# Side-chain substitutions in a minibinder against a protein tyrosine phosphatase

The site on this protein-tyrosine-phosphatase from Anaerolinea thermolimosa poses a mixed chemical problem. A loop rich in proline and glycine, with few side chains capable of hydrogen bonding, lies beside a helix that presents both hydrophobic and charged groups. A binder has to cover the nonpolar surface without leaving polar atoms buried and unpaired.

Target sequence: MRKSILFVCTGNICRSPMAEFIMKHLANHAGMKDELTISSAATSSWEVGEPIHPGTRRVLKKNNIPFDPQKRARQITPQDYQAYDHILVMDEYNLNSMPRSPKIEKLSRYGPPGIPEDIPDPYYTGNFDEVYEYIFASCVGFLKALEKHPKDGGDQ

Starting binder, 66 residues: NNKELFFEVYRKLVEAWMEVDSEGILPLFRLFTRLSKSSPEKMEKIAKFTVEQLKEIIEEEKKKRQ

Folding the sequences together gives this model.
Amino acid sequence: MRKSILFVCTGNICRSPMAEFIMKHLANHAGMKDELTISSAATSSWEVGEPIHPGTRRVLKKNNIPFDPQKRARQITPQDYQAYDHILVMDEYNLNSMPRSPKIEKLSRYGPPGIPEDIPDPYYTGNFDEVYEYIFASCVGFLKALEKHPKDGGDQ
Amino acid sequence: NNKELFFEVYRKLVEAWMEVDSEGILPLFRLFTRLSKSSPEKMEKIAKFTVEQLKEIIEEEKKKRQ
């Protein structure tokens, strides 16, 4: 059964596009490309229409993660809450701007020890490489959770 | 620098975790991150110890699969 995953951050230019393309890459590596639908969106309209941030493009290229250079930021819609099985947010601000739902949770929940509960916004910190490591490790953990529980993907 | 070395080792742990679902890898993550925070001046020694322990866990996993 196909699972759908939506990564969400404030602007959809730094963290959530990074997570989207990392997860697509990991899914392809694990032979799960046809089992997952993966996208990303913003909680706010601030950056709608903007391309992926140059810092995110650089770190994805550096780590040989393919991405769609034409991806533009979009805001989450009411339809997205119904359409996606898993909605994975980056921090408490993202979570607090969204309805309460068991399908909405922090991506960091799936990360190994050493992942901060709130994934920093590299737009402000400038630390795109560090954020890449946190998101990559958390995406690995999420994929492992899906493999162990394929019908609910961590929905316990 | 210590931050680069930290993430170099952290990446090795993540890569091993991807390949094997070993009960020993997550505790080693926890130990590594705790020691790195409490004793950053010893980062090279912590990194060497962590990599050595990781190799041992991987070898034990290979034996179990045979």
């Amino acid at each position: 059964m196909r699972k759908s995953i939506l990564f969400v951050c404030t602007g959809n230019i730094c963290r959530s596009p990074m997570a989207e393309f990392i997860m697509k890459h990991l899914a392809n590596h694990a032979g799960m490309k046809d089992e997952l639908t993966i996208s990303s969106a913003a909680t706010s309209s601030w950056e709608v229409g903007e391309p992926i941030h140059p810092g995110t493009r650089r770190v994805l290229k550096k780590n040989n993660i393919p991405f769609d250079p034409q991806k533009r930021a979009r805001q989450i819609t009411p339809q997205d809450y119904q359409a996606y099985d898993h909605i994975l947010v980056m921090d408490e601000y993202n979570l607090n701007s969204m309805p309460r739902s068991p399908k909405i949770e922090k991506l960091s929940r799936y990360g190994p020890p050493g992942i901060p509960e709130d994934i920093p916004d590299p737009y402000y910190t400038g630390n795109f490489d560090e954020v890449y490591e946190y998101i990559f490790a958390s995406c690995v953990g999420f994929l492992k959770a899906l493999e162990k529980h394929p019908k609910d993907g961590g929905d316990q | 620098n210590n931050k680069e070395l930290f993430f170099e080792v952290y990446r090795k742990l993540v890569e091993a975790w991807m390949e094997v679902d070993s009960e020993g890898i997550l505790p080693l993550f926890r130990l590594f991150t705790r020691l790195s925070k409490s004793s950053p001046e010893k980062m090279e020694k912590i990194a060497k110890f962590t990599v050595e322990q990781l190799k041992e866990i991987i070898e034990e996993e290979k034996k179990k699969r045979q």

All structures and outcomes here were computed, so each verdict reflects a predicted interface and no measured affinity.

In the starting model, binder helix 1 ran along the target helix spanning E130 to K144, with binder K3 and R11 forming salt bridges to target E130 and E133. Binder helix 2 covered target loop residues P112 to G114. Each variant was built from, and compared with, the incumbent, meaning the best design up to that point. Substitutions always refer to the binder.

## Y10→I

Engineered into the starting design, Y10→I greatly loosened predicted binding. Y10, in helix 1, had rested against target I115, whereas the isoleucine variant could not be placed reliably on the target. A shorter, β-branched side chain probably could not fill the space occupied by the ring.

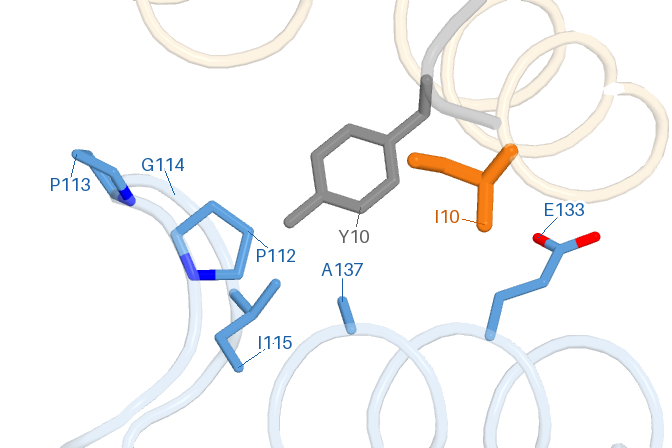
Y10→I near target P112, I115, E133 and A137, with the old side chain in gray, the new one in orange and target residues in blue. The close-ups each come from a single predicted structure, whose polar contacts are dashed; the text counts only contacts that most of the models share.

## F29→L

Relative to the incumbent, F29→L sharply weakened the modelled association. F29, in helix 2, had lain against target P112 and P113, and its replacement left no dependable model of the complex. Aromatic faces stack well on proline rings, an interaction that leucine, although hydrophobic, would be expected to reproduce poorly.

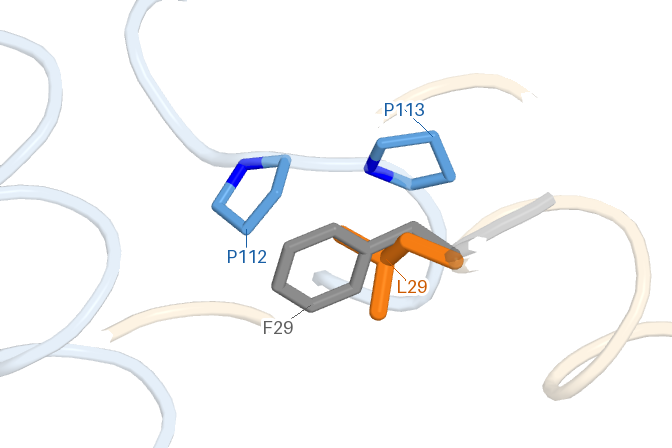
F29→L beside target P112 and P113, with the variant superimposed on the earlier pose.

## I58→L

The predicted affinity of the I58→L variant came out about even with the incumbent's. Neither residue at this helix 3 position made lasting contact with the target, and the exchange preserved size and hydrophobicity. I58 was retained.

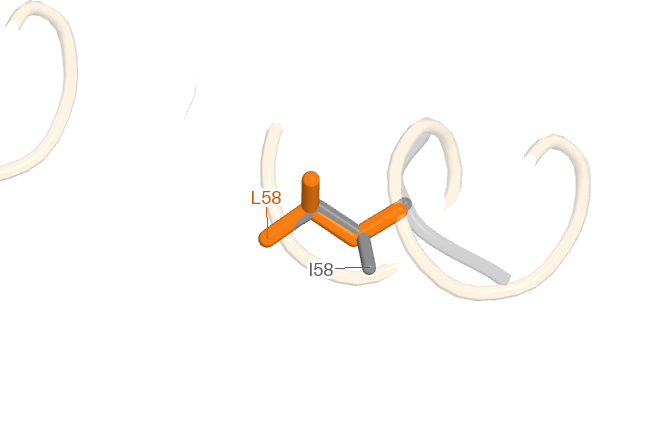
I58→L, with no target residue close enough to be drawn.

## D21→N + F29→Q

Introduced together, D21→N + F29→Q loosened predicted binding severely, and the binder's position became uncertain. D21, in a binder loop, had only grazed target K144 and K148, while F29 had covered the target's prolines. Exchanging that ring for a polar amide was a plausible cause, given the leucine result, but removing a negative charge near the lysines may also have contributed.

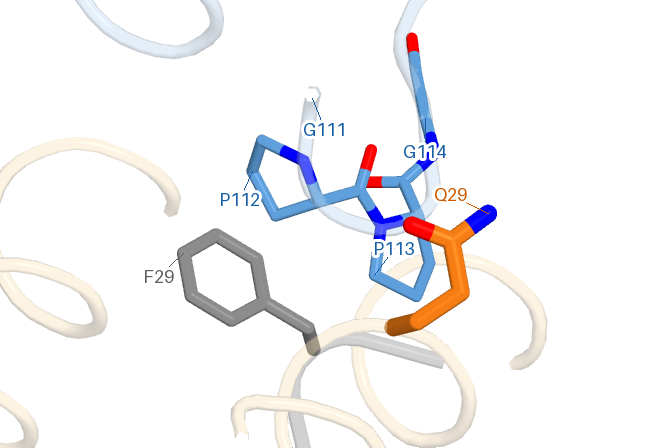
F29→Q near target G111 to G114, with the variant superimposed on the earlier pose.

## Y10→F

Y10→F greatly strengthened the modelled association and became the incumbent. Where tyrosine had touched only target I115, phenylalanine also reached P112, E133 and A137, bridging the target's loop and helix. The two side chains differ only by a hydroxyl, which suggests that this polar group had kept the ring from settling into a largely nonpolar recess.

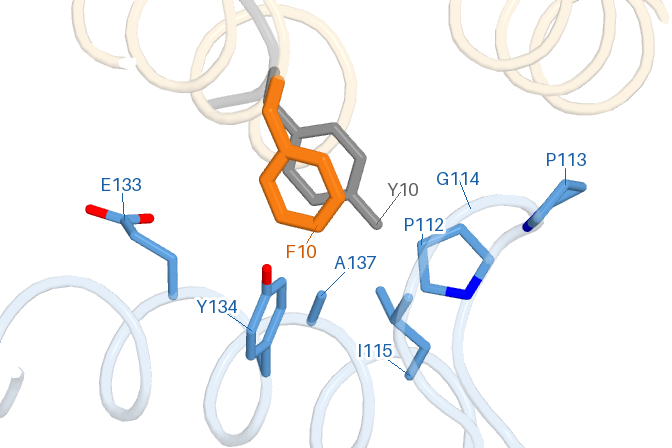
Y10→F among target P112 to I115, E133, Y134 and A137.

## T33→H

Set against the new incumbent, T33→H came out roughly level in predicted affinity. T33, in helix 2, touched target G114, and the larger histidine extended to P113 as well. The added contact brought no evident benefit, so threonine stayed.

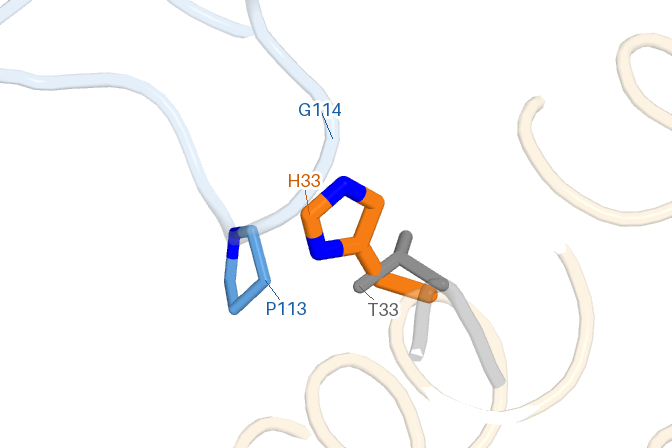
T33→H beside target P113 and G114.

## F10→V

Placed in the incumbent, F10→V drastically loosened computed binding. The phenylalanine had engaged target P112, I115, E133 and A137, but valine yielded no credible bound arrangement. It was probably too short to span the gap between the target's loop and helix.

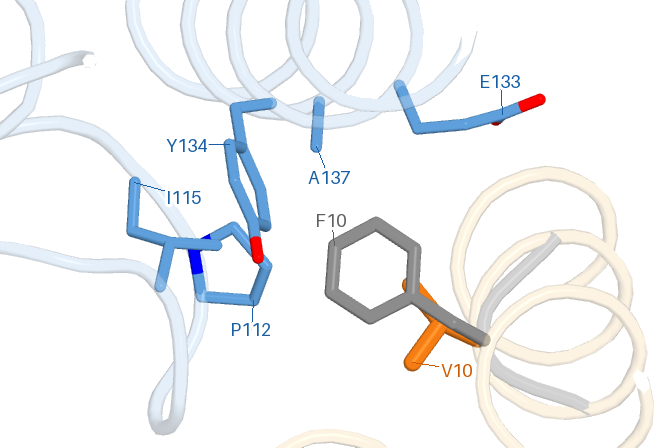
F10→V near target P112, I115, E133, Y134 and A137, with the variant superimposed on the earlier pose.

## F10→L

Relative to the incumbent, F10→L also weakened the predicted association by a wide margin. No reliable complex replaced the one in which F10 had joined target P112 and I115 to E133 and A137. Leucine lacks the β-branch of valine and isoleucine, so branching alone could not account for their losses. The position appeared to need the size and flat shape of a ring.

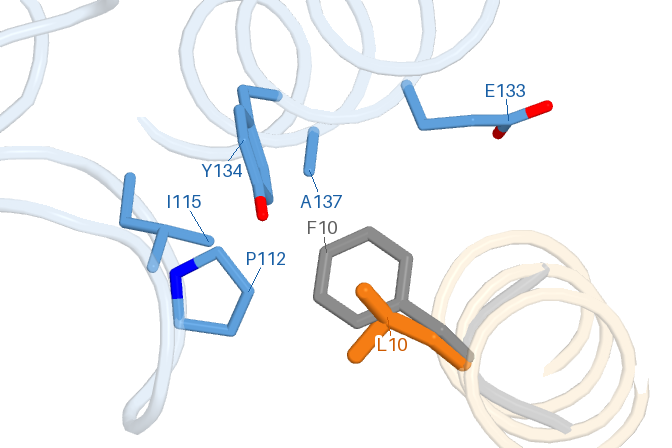
F10→L near target P112, I115, E133, Y134 and A137, with the variant superimposed on the earlier pose.

## F7→Y

The computed affinity of F7→Y came out behind the incumbent's. Tyrosine at this helix 1 position kept the phenylalanine's contacts with target E130, E133 and Y134 and added hydrogen bonds to E130 and Y134. However, the salt bridge between binder K3 and target E130 disappeared. The new bonds may not have repaid the loss of that ion pair and the cost of stripping water from the hydroxyl.

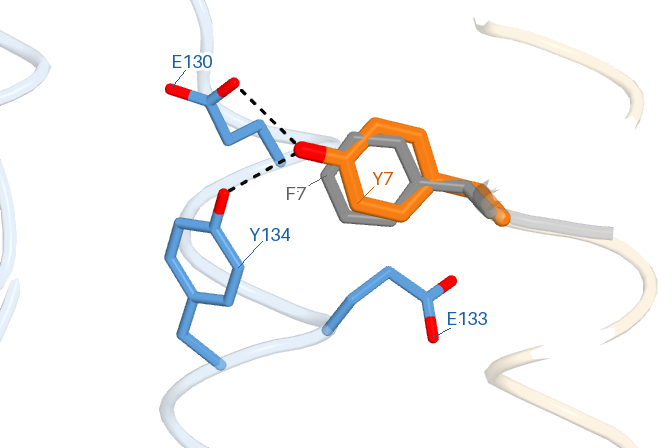
F7→Y against target E130, E133 and Y134.

## I57→V

Engineered into the incumbent, I57→V tightened predicted binding and was carried forward alongside F10. Neither side chain at this helix 3 position held a contact with the target. Elsewhere, binder V20 gained a backbone hydrogen bond to target K144, and binder T33 came to touch target P113. Removing a methyl group may have let the binder's helices settle differently, although the contacts did not establish a mechanism.

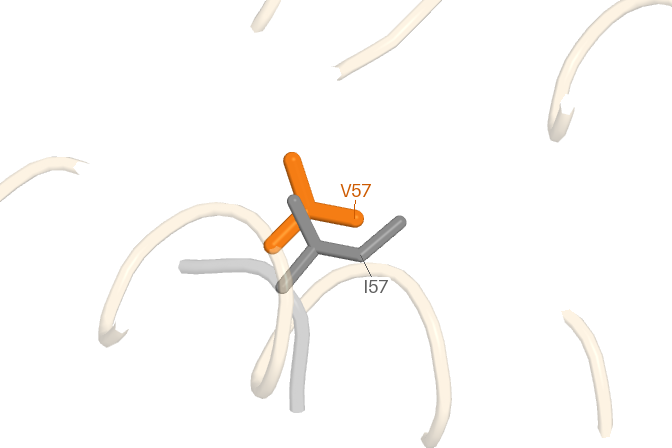
I57→V, with no target residue within drawing range.

## F7→P + F29→Y

Compared with the incumbent, F7→P + F29→Y strongly weakened the modelled association and left the binding mode unresolved. F7 had lain across target E130, E133 and Y134, and F29 across P112 and P113. Proline removed a ring and would be expected to distort helix 1, while tyrosine brought a hydroxyl toward the nonpolar loop. Their effects could not be separated, so tolerance for tyrosine at position 29 remained unknown.

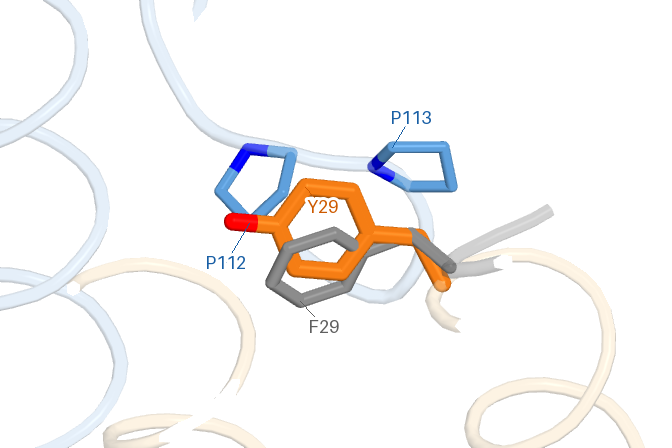
F29→Y beside target P112 and P113, with the variant superimposed on the earlier pose.

## T33→H with V57 present

In this background, the predicted affinity of T33→H fell behind the incumbent's. Here T33 touched target P113 and G114 and hydrogen-bonded to the P113 backbone, whereas histidine kept only the G114 contact. The bond from binder V20 to target K144 was also lost. The substitution probably cost more than before because threonine now had a polar interaction to give up.

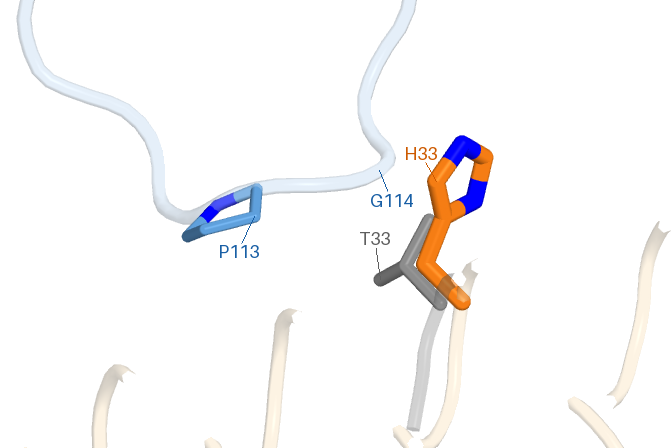
T33→H in the V57 background, next to target P113 and G114.

## R11→Y

Introduced into the incumbent, R11→Y loosened predicted binding substantially. From helix 1, R11 had formed a salt bridge with target E133 and a hydrogen bond with target N63. The tyrosine variant had no well-defined placement. A rigid, neutral ring presumably could not replace a long, positively charged side chain at this acidic part of the site.

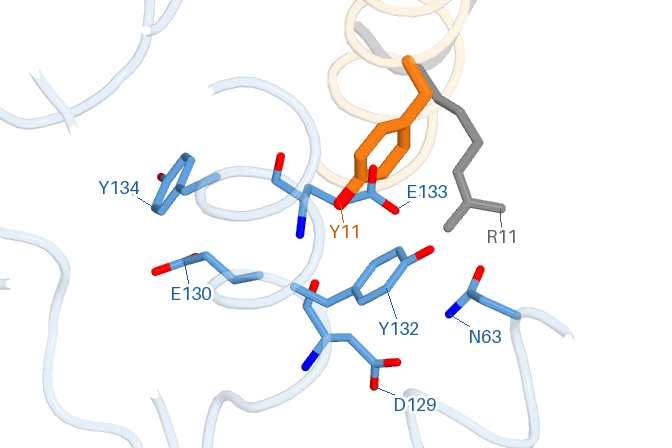
R11→Y near target N63, D129, E130 and Y132 to Y134, with the variant superimposed on the earlier pose.

## F10→M + M18→I

Relative to the incumbent, F10→M + M18→I greatly weakened the computed association, and no trustworthy complex emerged. F10 had sat between the target's loop and helix, while M18, further along helix 1, had met target F136 and V140. The result agreed with the earlier losses for aliphatic residues at position 10, but the contribution of the shorter, stiffer isoleucine at position 18 was not isolated.

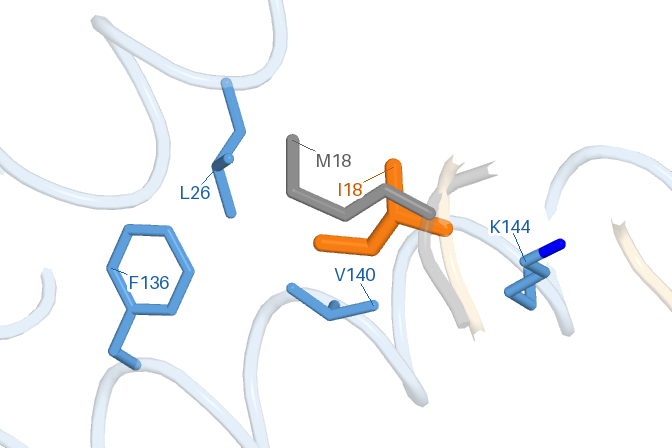
M18→I near target L26, F136, V140 and K144, with the variant superimposed on the earlier pose.

## E19→W + R30→Q

The modelled affinity of E19→W + R30→Q came out behind the incumbent's. In helix 1, E19 had brushed target K144, and tryptophan made only glancing contact with target H29. In helix 2, glutamine kept the arginine's contact with target P113. Elsewhere, binder R11 gained packing against target E133 and binder L26 against P113, but binder V20 lost its bond to K144 and binder T33 its contact with P113. This exchange suggested a less favorable seating, attributable to neither substitution alone.

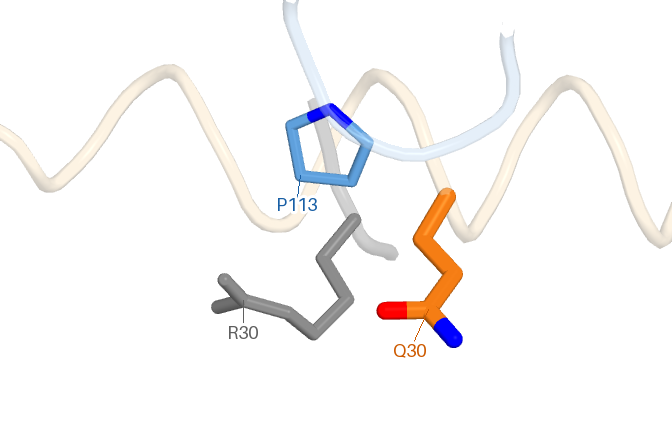
R30→Q beside target P113.

## L31→E + L54→T

Engineered into the incumbent, L31→E + L54→T tightened predicted binding, and both substitutions were kept. Position 31, in helix 2, and position 54, in helix 3, had no persistent contact with the target before or after. Replacing the leucines with polar residues may have affected the binder's own fold or surface, but the contacts explained neither the gain nor which substitution supplied it.

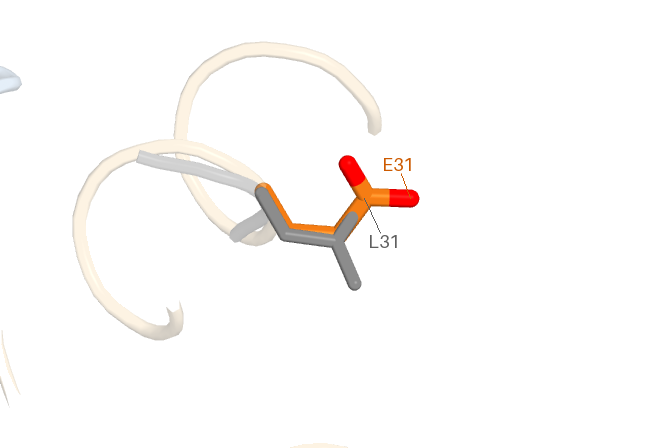
L31→E, with no target residue near enough to be shown.

## T33→H with E31 and T54 present

Relative to this incumbent, T33→H left the predicted association essentially unaltered and was not adopted. Threonine now touched only target G114, while histidine reached both P113 and G114. Across the backgrounds tested, histidine was neutral where threonine lacked the hydrogen bond to the P113 backbone and unfavorable where it had one.

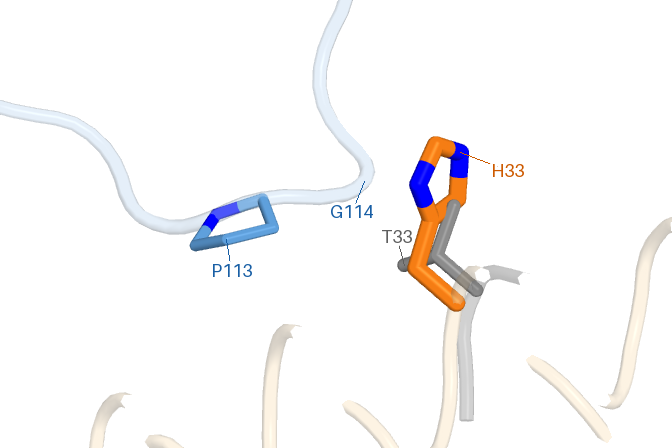
T33→H in the E31 and T54 background, beside target P113 and G114.

## S39→K

The expected affinity of S39→K came out about even with the incumbent's. Neither serine nor lysine in this binder loop engaged the target consistently, so the added charge apparently found no partner there. S39 was retained.

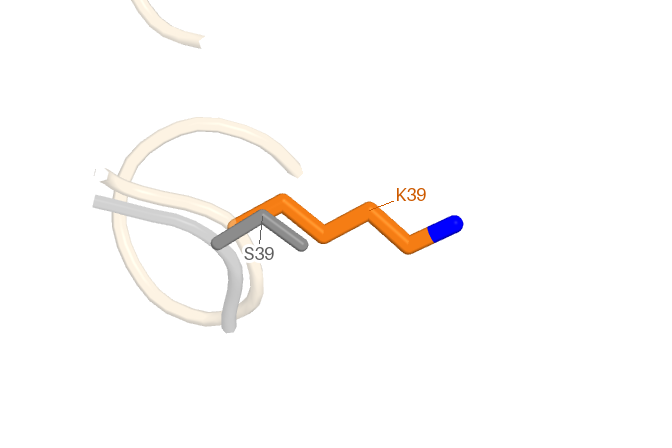
S39→K, with no target residue close enough to appear.

## The resulting design

The best design carried Y10→F + L31→E + L54→T + I57→V. Its predicted binding was far stronger than that of the starting design, and its interface was modelled with confidence.

Final sequence: NNKELFFEVFRKLVEAWMEVDSEGILPLFREFTRLSKSSPEKMEKIAKFTVEQTKEVIEEEKKKRQ

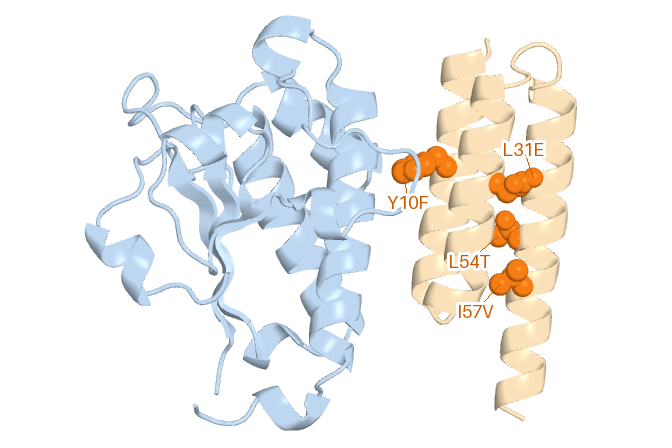
The whole final complex, with the target in pale blue, the binder in pale orange and the side chains that differ from the start as orange spheres.

## What the predictions favor at this site

The predictions favored aromatic rings against the target's nonpolar loop. Phenylalanine at binder position 10, between target P112, I115, E133 and A137, gave the largest gain. Tyrosine was much poorer there, and isoleucine, valine and leucine all caused large losses. Binder F29, against target P112 and P113, likewise could not be replaced by leucine.

At the acidic end of the target helix, the models favored positive charge, with binder R11 paired to target E133 and N63, and binder K3 to target E130. Binder position 7 did better with phenylalanine than with tyrosine. Further along, binder V14, W17 and M18 covered the surface formed by target F136, A137, V140 and G141, while W17 and V20 made backbone hydrogen bonds to target K144. These positions were never varied alone, so their preferences remained untested. At binder position 33, threonine was sufficient.

The predictions therefore argued against aliphatic replacements for F10 and F29, hydroxyls on the rings at positions 7 and 10, and trading away the charge of R11. They also favored V57 and the E31 and T54 pair, all outside the interface, so a binder for this site may benefit from changes beyond the residues that touch the target.